Scientist: The site on this ABM domain-containing protein mixes greasy side chains with charged ones, so a binder has to cover nonpolar surface while accommodating groups that prefer water. How does this 93-residue minibinder go about it?

Target: MTSQLTLIARLTAKPGTSDELGNGLKALIAPTLEEEGAIGYVLHRDNDDPNVWVLYETWRSKADLDAHFGQPYTKAMMDRFPDLLAKEMELTFATAIDLRS

Starting binder: SEEKKEKIKEVLKKALEEAKAVGDKEKGREILERFMDKVSEHTNDPILLFRVLFNLVQGLGKDVDDVVDKLVDSMSDEEVDKLYDALRRAFLQ

The predicted pose of the binder on its target:
């Protein structure tokens, strides 16, 4: 049985770059959801810190997530992170436990 | 292993020193990107590659030893093994 992979990515913008970061992340949503292995891709803004954005991602497999990181739009956005982010992405990988598949 | 960490530090410090020596952050960033392109030929871990690139690019305006030591000392055993193997293959072939 193939387990779905959850990725929770917390991205913290430098002061003054948060709207630019958010707009860039929003632009990833549509092409990401067209990927065969993308089950869910939801962008959130932290309720307390407007510089913090959270992506809640669900992928069919790790290989599909790896393919996502290889996409031109993903690479282009990540190339901008040294200019936009105050620190490294904080990533949590988890396996869904209660699957009906 | 501490031995693998020391070798990784040596290679990353040399790359960052070379990038800083050009005296232009955009050109230094290009040097670091080309360095990481070579590394990427020998590992399929884009998150690790991004982590390394992010820290090296941030390090263009900082002390080389501080940036590289902090990065490498924070790596998990798995990250160390993967990066060491990739660097060895990329630069010792």

Colleague: Mainly with its third helix, which lies against target residues including Phe69, Met78, Phe81, Pro82 and the loop around Glu88. Its second helix reaches the target's Asp79 and Asp83. All the structures and binding outcomes here are computed, with none measured at the bench.

Scientist: Binder Asn55, on helix 3, rests against target Glu88 and hydrogen-bonds to it. Will the target be bound less tightly after Asn55→Arg?

Colleague: Yes, less tightly, by prediction, so the starting design remains the current lead. The mutant has no reliably modelled position on the target. Arginine offers the opposite charge to Glu88, but its length may suit this spot poorly.

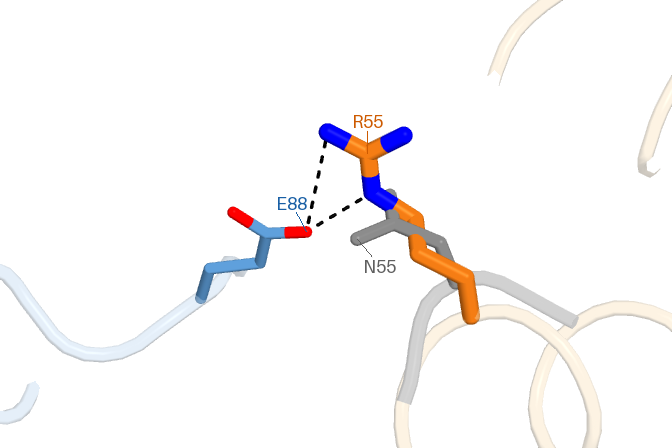
Asn55→Arg near target Glu88, with the old side chain in gray, the new one in orange and the target's residue in blue. In every panel, a dashed line is a polar contact in that particular model; the text counts only contacts that most of the models share.

Scientist: Binder Phe50, also on helix 3, sits against the target's Met78, Phe81 and Met89. Should Phe50→Met go into affinity maturation?

Colleague: No, it seems to undermine predicted binding severely. No dependable arrangement of the complex emerges. Methionine is still hydrophobic, but a slender, flexible chain may fill this patch less firmly.

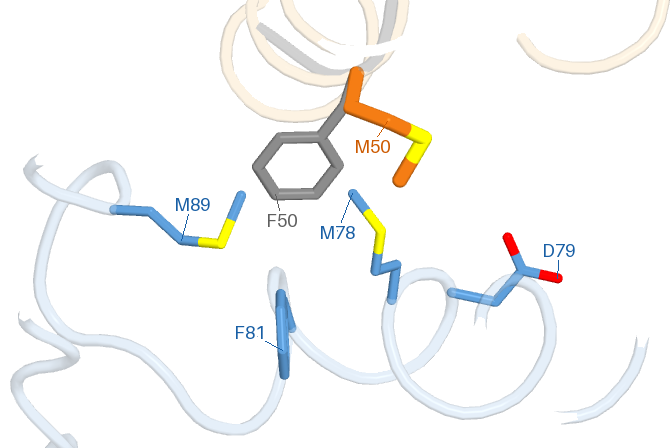
Phe50→Met, laid onto the earlier design's pose, with target Met78, Asp79, Phe81 and Met89.

Scientist: What would you expect from Phe50→Tyr, against the same nonpolar patch?

Colleague: Expect stronger binding, probably, and this mutant becomes the current lead. Tyrosine keeps the ring and still meets target Met78, Phe81 and Met89. Its hydroxyl has no evident partner, so the contacts don't explain the gain.

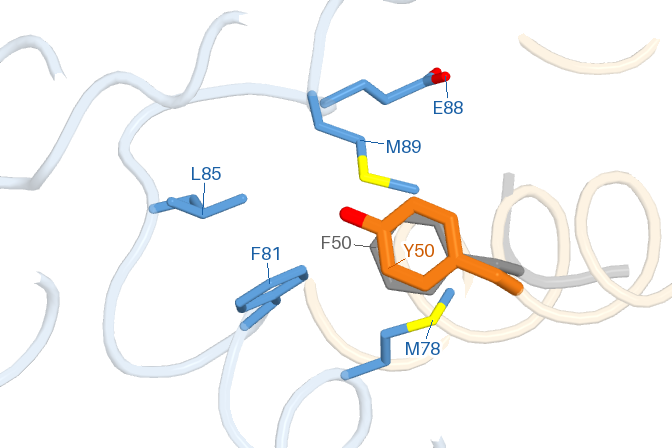
Phe50→Tyr among target Met78, Phe81, Leu85, Glu88 and Met89.

Scientist: Further along helix 3, binder Val57 touches target Pro82. Would Val57→Leu hurt the binder's grip?

Colleague: Yes, it is predicted to weaken binding. Leucine still touches Pro82 and finds no new partner. Its extra length may be awkward where valine already spans the gap.

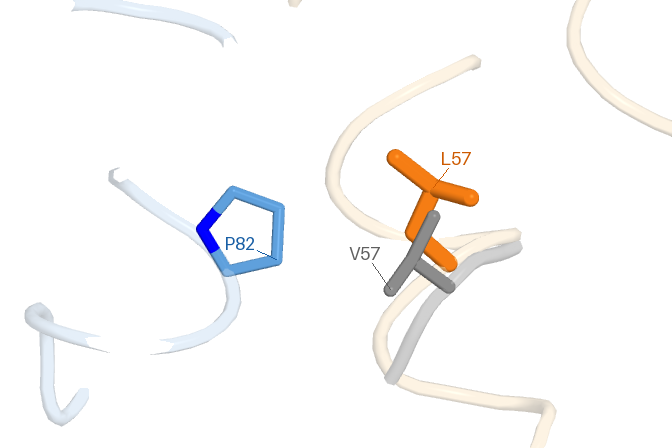
Val57→Leu beside target Pro82.

Scientist: In the current lead, neighbouring Gln58 only grazes target Lys14, Pro82 and Leu85. How would you categorise Gln58→Arg: affinity-enhancing, reducing or neutral?

Colleague: Affinity-reducing, as modelled. Arginine leans on target Pro82 and hydrogen-bonds to the backbone of Ala86, yet added contacts need not bring a net gain. Placing a positive charge near target Lys14 may cost more than they return.

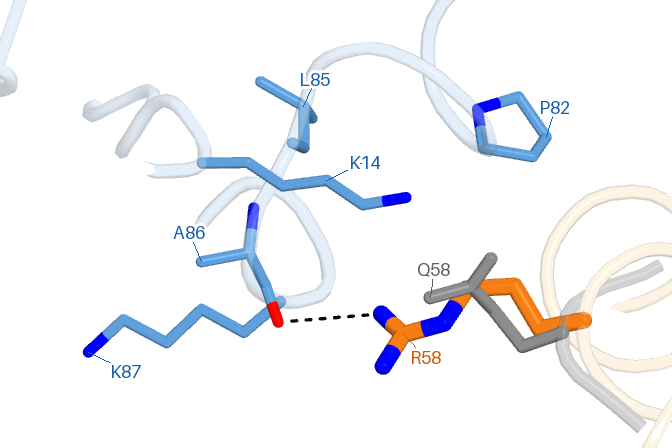
Gln58→Arg with target Lys14, Pro82, Leu85, Ala86 and Lys87.

Scientist: Binder Phe54, on helix 3, nestles among target Phe81, Pro82, Leu85, Lys87 and Glu88. Should I worry that Phe54→Arg might wreck binding?

Colleague: Yes, binding is predicted to worsen greatly, and the binder can't be placed with any certainty. Even with Glu88 nearby, a charged group is probably a poor substitute for a ring that covers nonpolar surface.

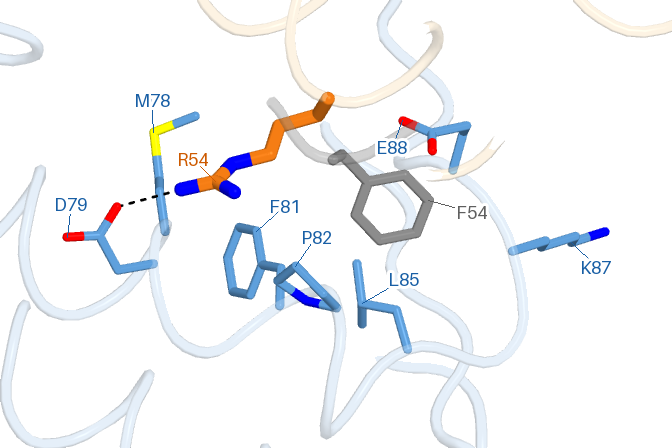
Phe54→Arg with target residues including Phe81, Pro82, Leu85, Lys87 and Glu88.

Scientist: On helix 2, binder Arg29 hydrogen-bonds to the backbone of target Asp79 and forms a salt bridge with Asp83. Will the target be held less tightly after Arg29→Pro?

Colleague: Yes, the prediction is a looser hold. Proline keeps no consistent contact with the target. It supplies neither a charge nor a hydrogen-bond donor, which likely explains the loss, and it may also distort the helix.

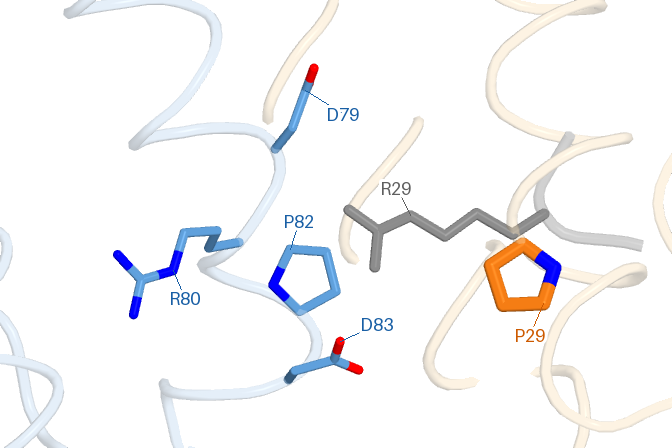
Arg29→Pro opposite target Asp79, Arg80, Pro82 and Asp83.

Scientist: Binder Leu53, on helix 3, just brushes target Asp79. Does Leu53→Trp belong in a maturation round?

Colleague: Yes, it seems to boost predicted binding, and it joins Tyr50 in the current lead. Tryptophan lightly touches target Met78, Asp79 and Pro82, while binder Gln58 now settles against Pro82 and hydrogen-bonds to the backbone of target Leu85. The larger ring may help both by covering more surface and by adjusting how the helix sits.

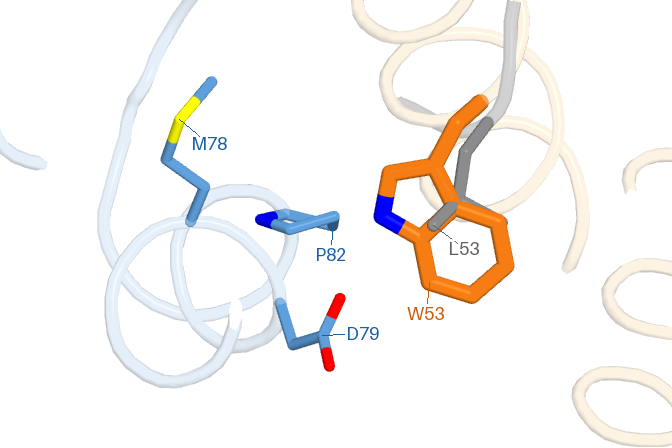
Leu53→Trp near target Met78, Asp79 and Pro82.

Scientist: With those changes in place, binder Asn55 makes only glancing contact with target Glu88. What would you expect from Asn55→Arg in this setting?

Colleague: Expect weaker binding, likely. Here arginine does form a salt bridge with Glu88, and binder Trp53 presses against target Asp79. The ion pair may not repay the cost of stripping water from the charges and immobilising a long side chain.

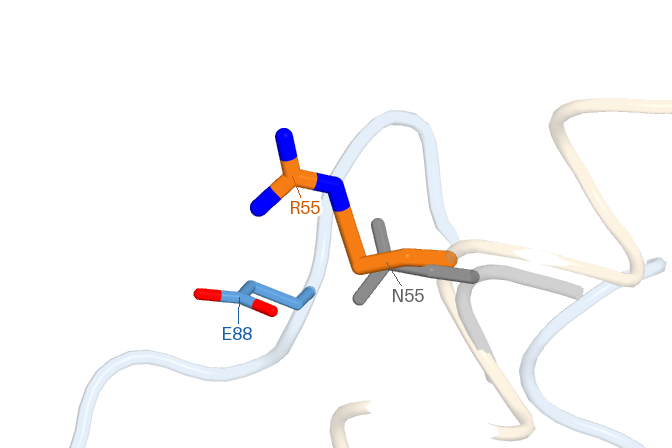
Asn55→Arg alongside target Glu88.

Scientist: Would Asn55→Asp, at that same light contact with target Glu88, hurt the grip?

Colleague: Yes, the computed grip weakens. Aspartate lies against Glu88, bringing negative charges together, and binder Gln58 loses its hydrogen bond to the backbone of target Leu85. Since the side chain's size hardly changes, repulsion is the likely cause.

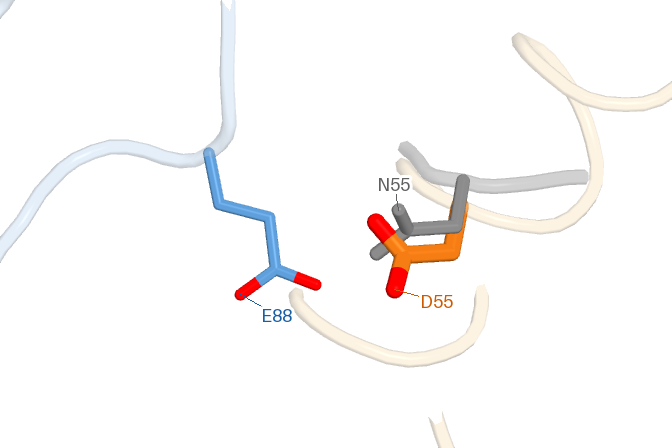
Asn55→Asp next to target Glu88.

Scientist: Binder Phe54 still lies among target Phe81, Pro82, Leu85, Lys87 and Glu88. Which category does Phe54→Ile fall into?

Colleague: Strongly affinity-reducing, in the prediction. Isoleucine retains those partners except Lys87. Hydrophobicity alone appears insufficient, perhaps because a short, branched side chain lacks the ring's reach and flat face.

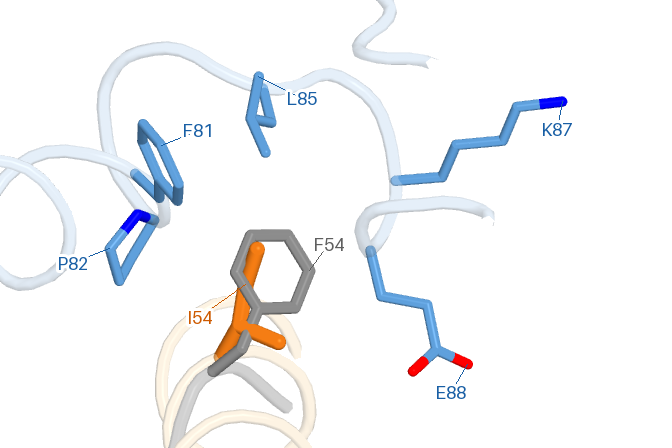
Phe54→Ile amid target Phe81, Pro82, Leu85, Lys87 and Glu88.

Scientist: And Phe54→Gly, replacing the ring at those same contacts? Should I be worried?

Colleague: Yes, predicted binding falls sharply, with no trustworthy pose. Glycine presumably leaves the target's patch uncovered, and its flexibility may loosen the binder's helix too.

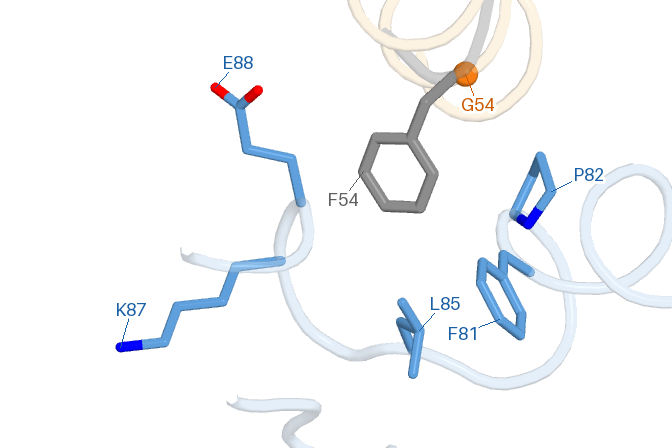
Phe54→Gly, superimposed on the earlier design's pose, with target Phe81, Pro82, Leu85, Lys87 and Glu88.

Scientist: Binder Tyr50 rests on target Met78, Phe81 and Met89. Will binding be less tight after Tyr50→Leu?

Colleague: No, it is predicted to be tighter, so the current lead now carries Leu50 with Trp53. Leucine meets the same partners, and Trp53 gains a hydrogen bond to the backbone of target Asp79. A ring therefore seems unnecessary here. Leucine is more compact than tyrosine and less flexible than methionine, so it may fill the patch while letting the helix seat better.

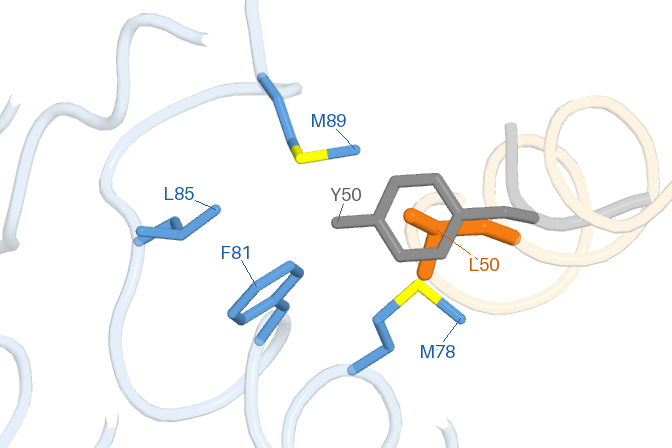
Tyr50→Leu against target Met78, Phe81, Leu85 and Met89.

Scientist: Binder Arg51, on helix 3, makes a salt bridge with target Glu88. Should Arg51→Asn go forward for maturation?

Colleague: No, it appears to damage modelled binding badly, leaving the binder's placement uncertain. Asparagine is short and neutral, so losing the salt bridge is the probable reason.

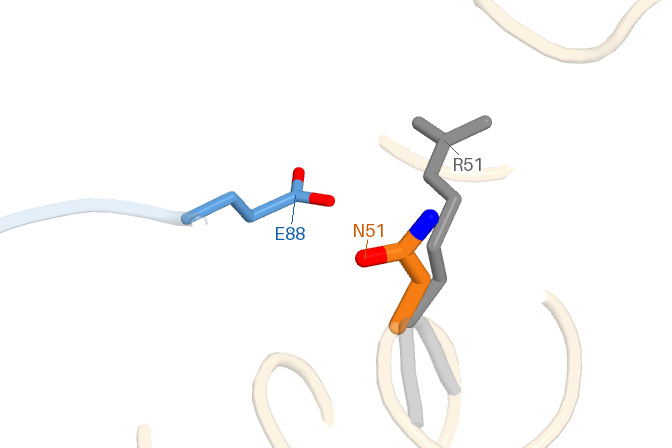
Arg51→Asn, laid onto the earlier design's pose, near target Glu88.

Scientist: Binder Arg29 still engages target Asp83 and the backbone of Asp79. What would you expect from Arg29→Leu?

Colleague: Expect much weaker binding, most likely. Leucine finds no lasting contact with the target. Unlike proline it suits a helix, so the two mutants together suggest that arginine's polar interactions are what matter.

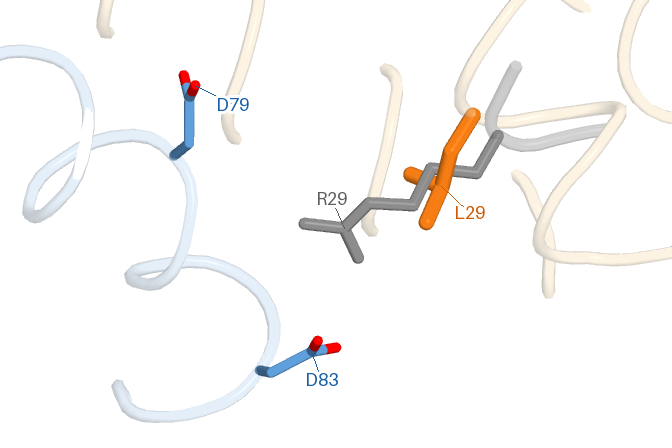
Arg29→Leu facing target Asp79 and Asp83.

Scientist: Would Phe54→Gln hurt the grip, where the binder's ring meets target Phe81, Pro82 and the adjoining loop?

Colleague: Yes, it is expected to weaken binding greatly, and the complex has no well-defined geometry. Glutamine is uncharged, but its polar amide probably can't replace a broad nonpolar face.

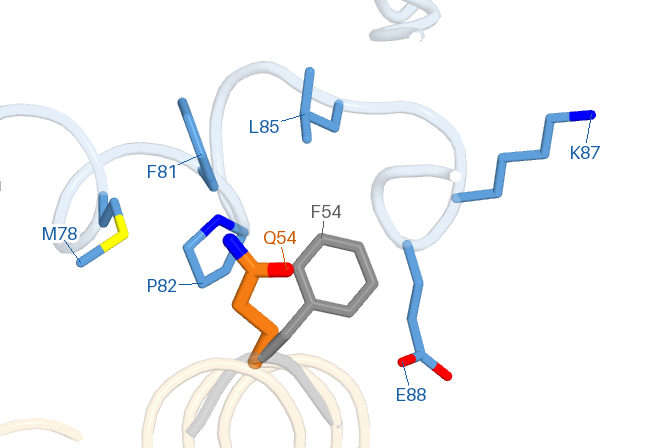
Phe54→Gln, overlaid on the earlier design's pose, with target Met78, Phe81, Pro82, Leu85, Lys87 and Glu88.

Scientist: Binder Val57 remains against target Pro82. How do you categorise Val57→Leu now that Leu50 and Trp53 are present?

Colleague: Affinity-reducing by a large predicted margin. Leucine again touches Pro82, so the contacts alone don't explain the drop. With Trp53 a helical turn away, there may be even less room for extra bulk.

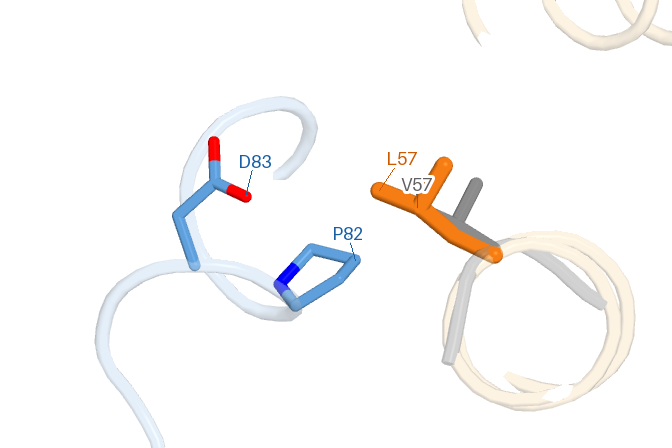
Val57→Leu with target Pro82 and Asp83.

Scientist: Binder Glu33, on helix 2, has no persistent contact with the target. Should I worry about reversing its charge with Glu33→Lys?

Colleague: No, it is predicted to enhance binding, and the mutant becomes the current lead. Lysine forms a salt bridge with target Asp79. The change plausibly adds attraction while removing a negative charge from beside an acidic patch.

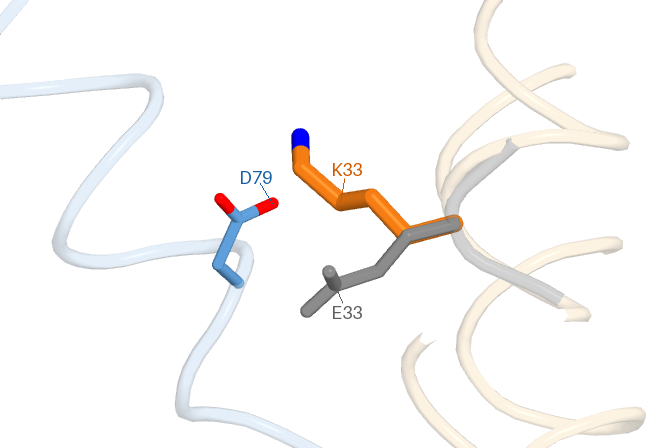
Glu33→Lys near target Asp79.

Scientist: Which design comes out best overall?

Colleague: The one with Glu33→Lys + Phe50→Leu + Leu53→Trp. It is predicted to bind far better than the start, with a confidently modelled interface.

Its sequence: SEEKKEKIKEVLKKALEEAKAVGDKEKGREILKRFMDKVSEHTNDPILLLRVWFNLVQGLGKDVDDVVDKLVDSMSDEEVDKLYDALRRAFLQ

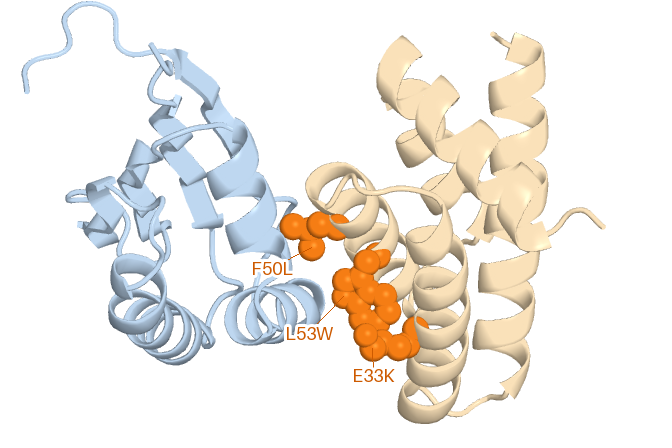
The whole final complex, with the target in pale blue, the binder in pale orange and the side chains that differ from the start as orange spheres.

Scientist: So what does this target want from a binder?

Colleague: The predictions favor a closely fitted nonpolar face on helix 3. Binder Phe54 covers the target's Phe81, Pro82 and adjoining loop, and every replacement tried fares far worse. Position 50 does best with leucine against target Met78, Phe81 and Met89, while position 57 prefers valine to leucine at Pro82. Binder Trp53 adds a broad ring and a hydrogen bond to the backbone of target Asp79. Binder Pro46 and Ile47 cover target Phe69, though no mutant tests them.

Around that face, they favor positive charges in particular places: binder Arg29 for target Asp83, Lys33 for Asp79, and Arg51 for Glu88. Binder positions 55 and 58 do better keeping their neutral amides. The predictions argue against arginine at either, aspartate at 55 beside the target's Glu88, methionine at 50, and giving up the salt bridges made by Arg29 or Arg51.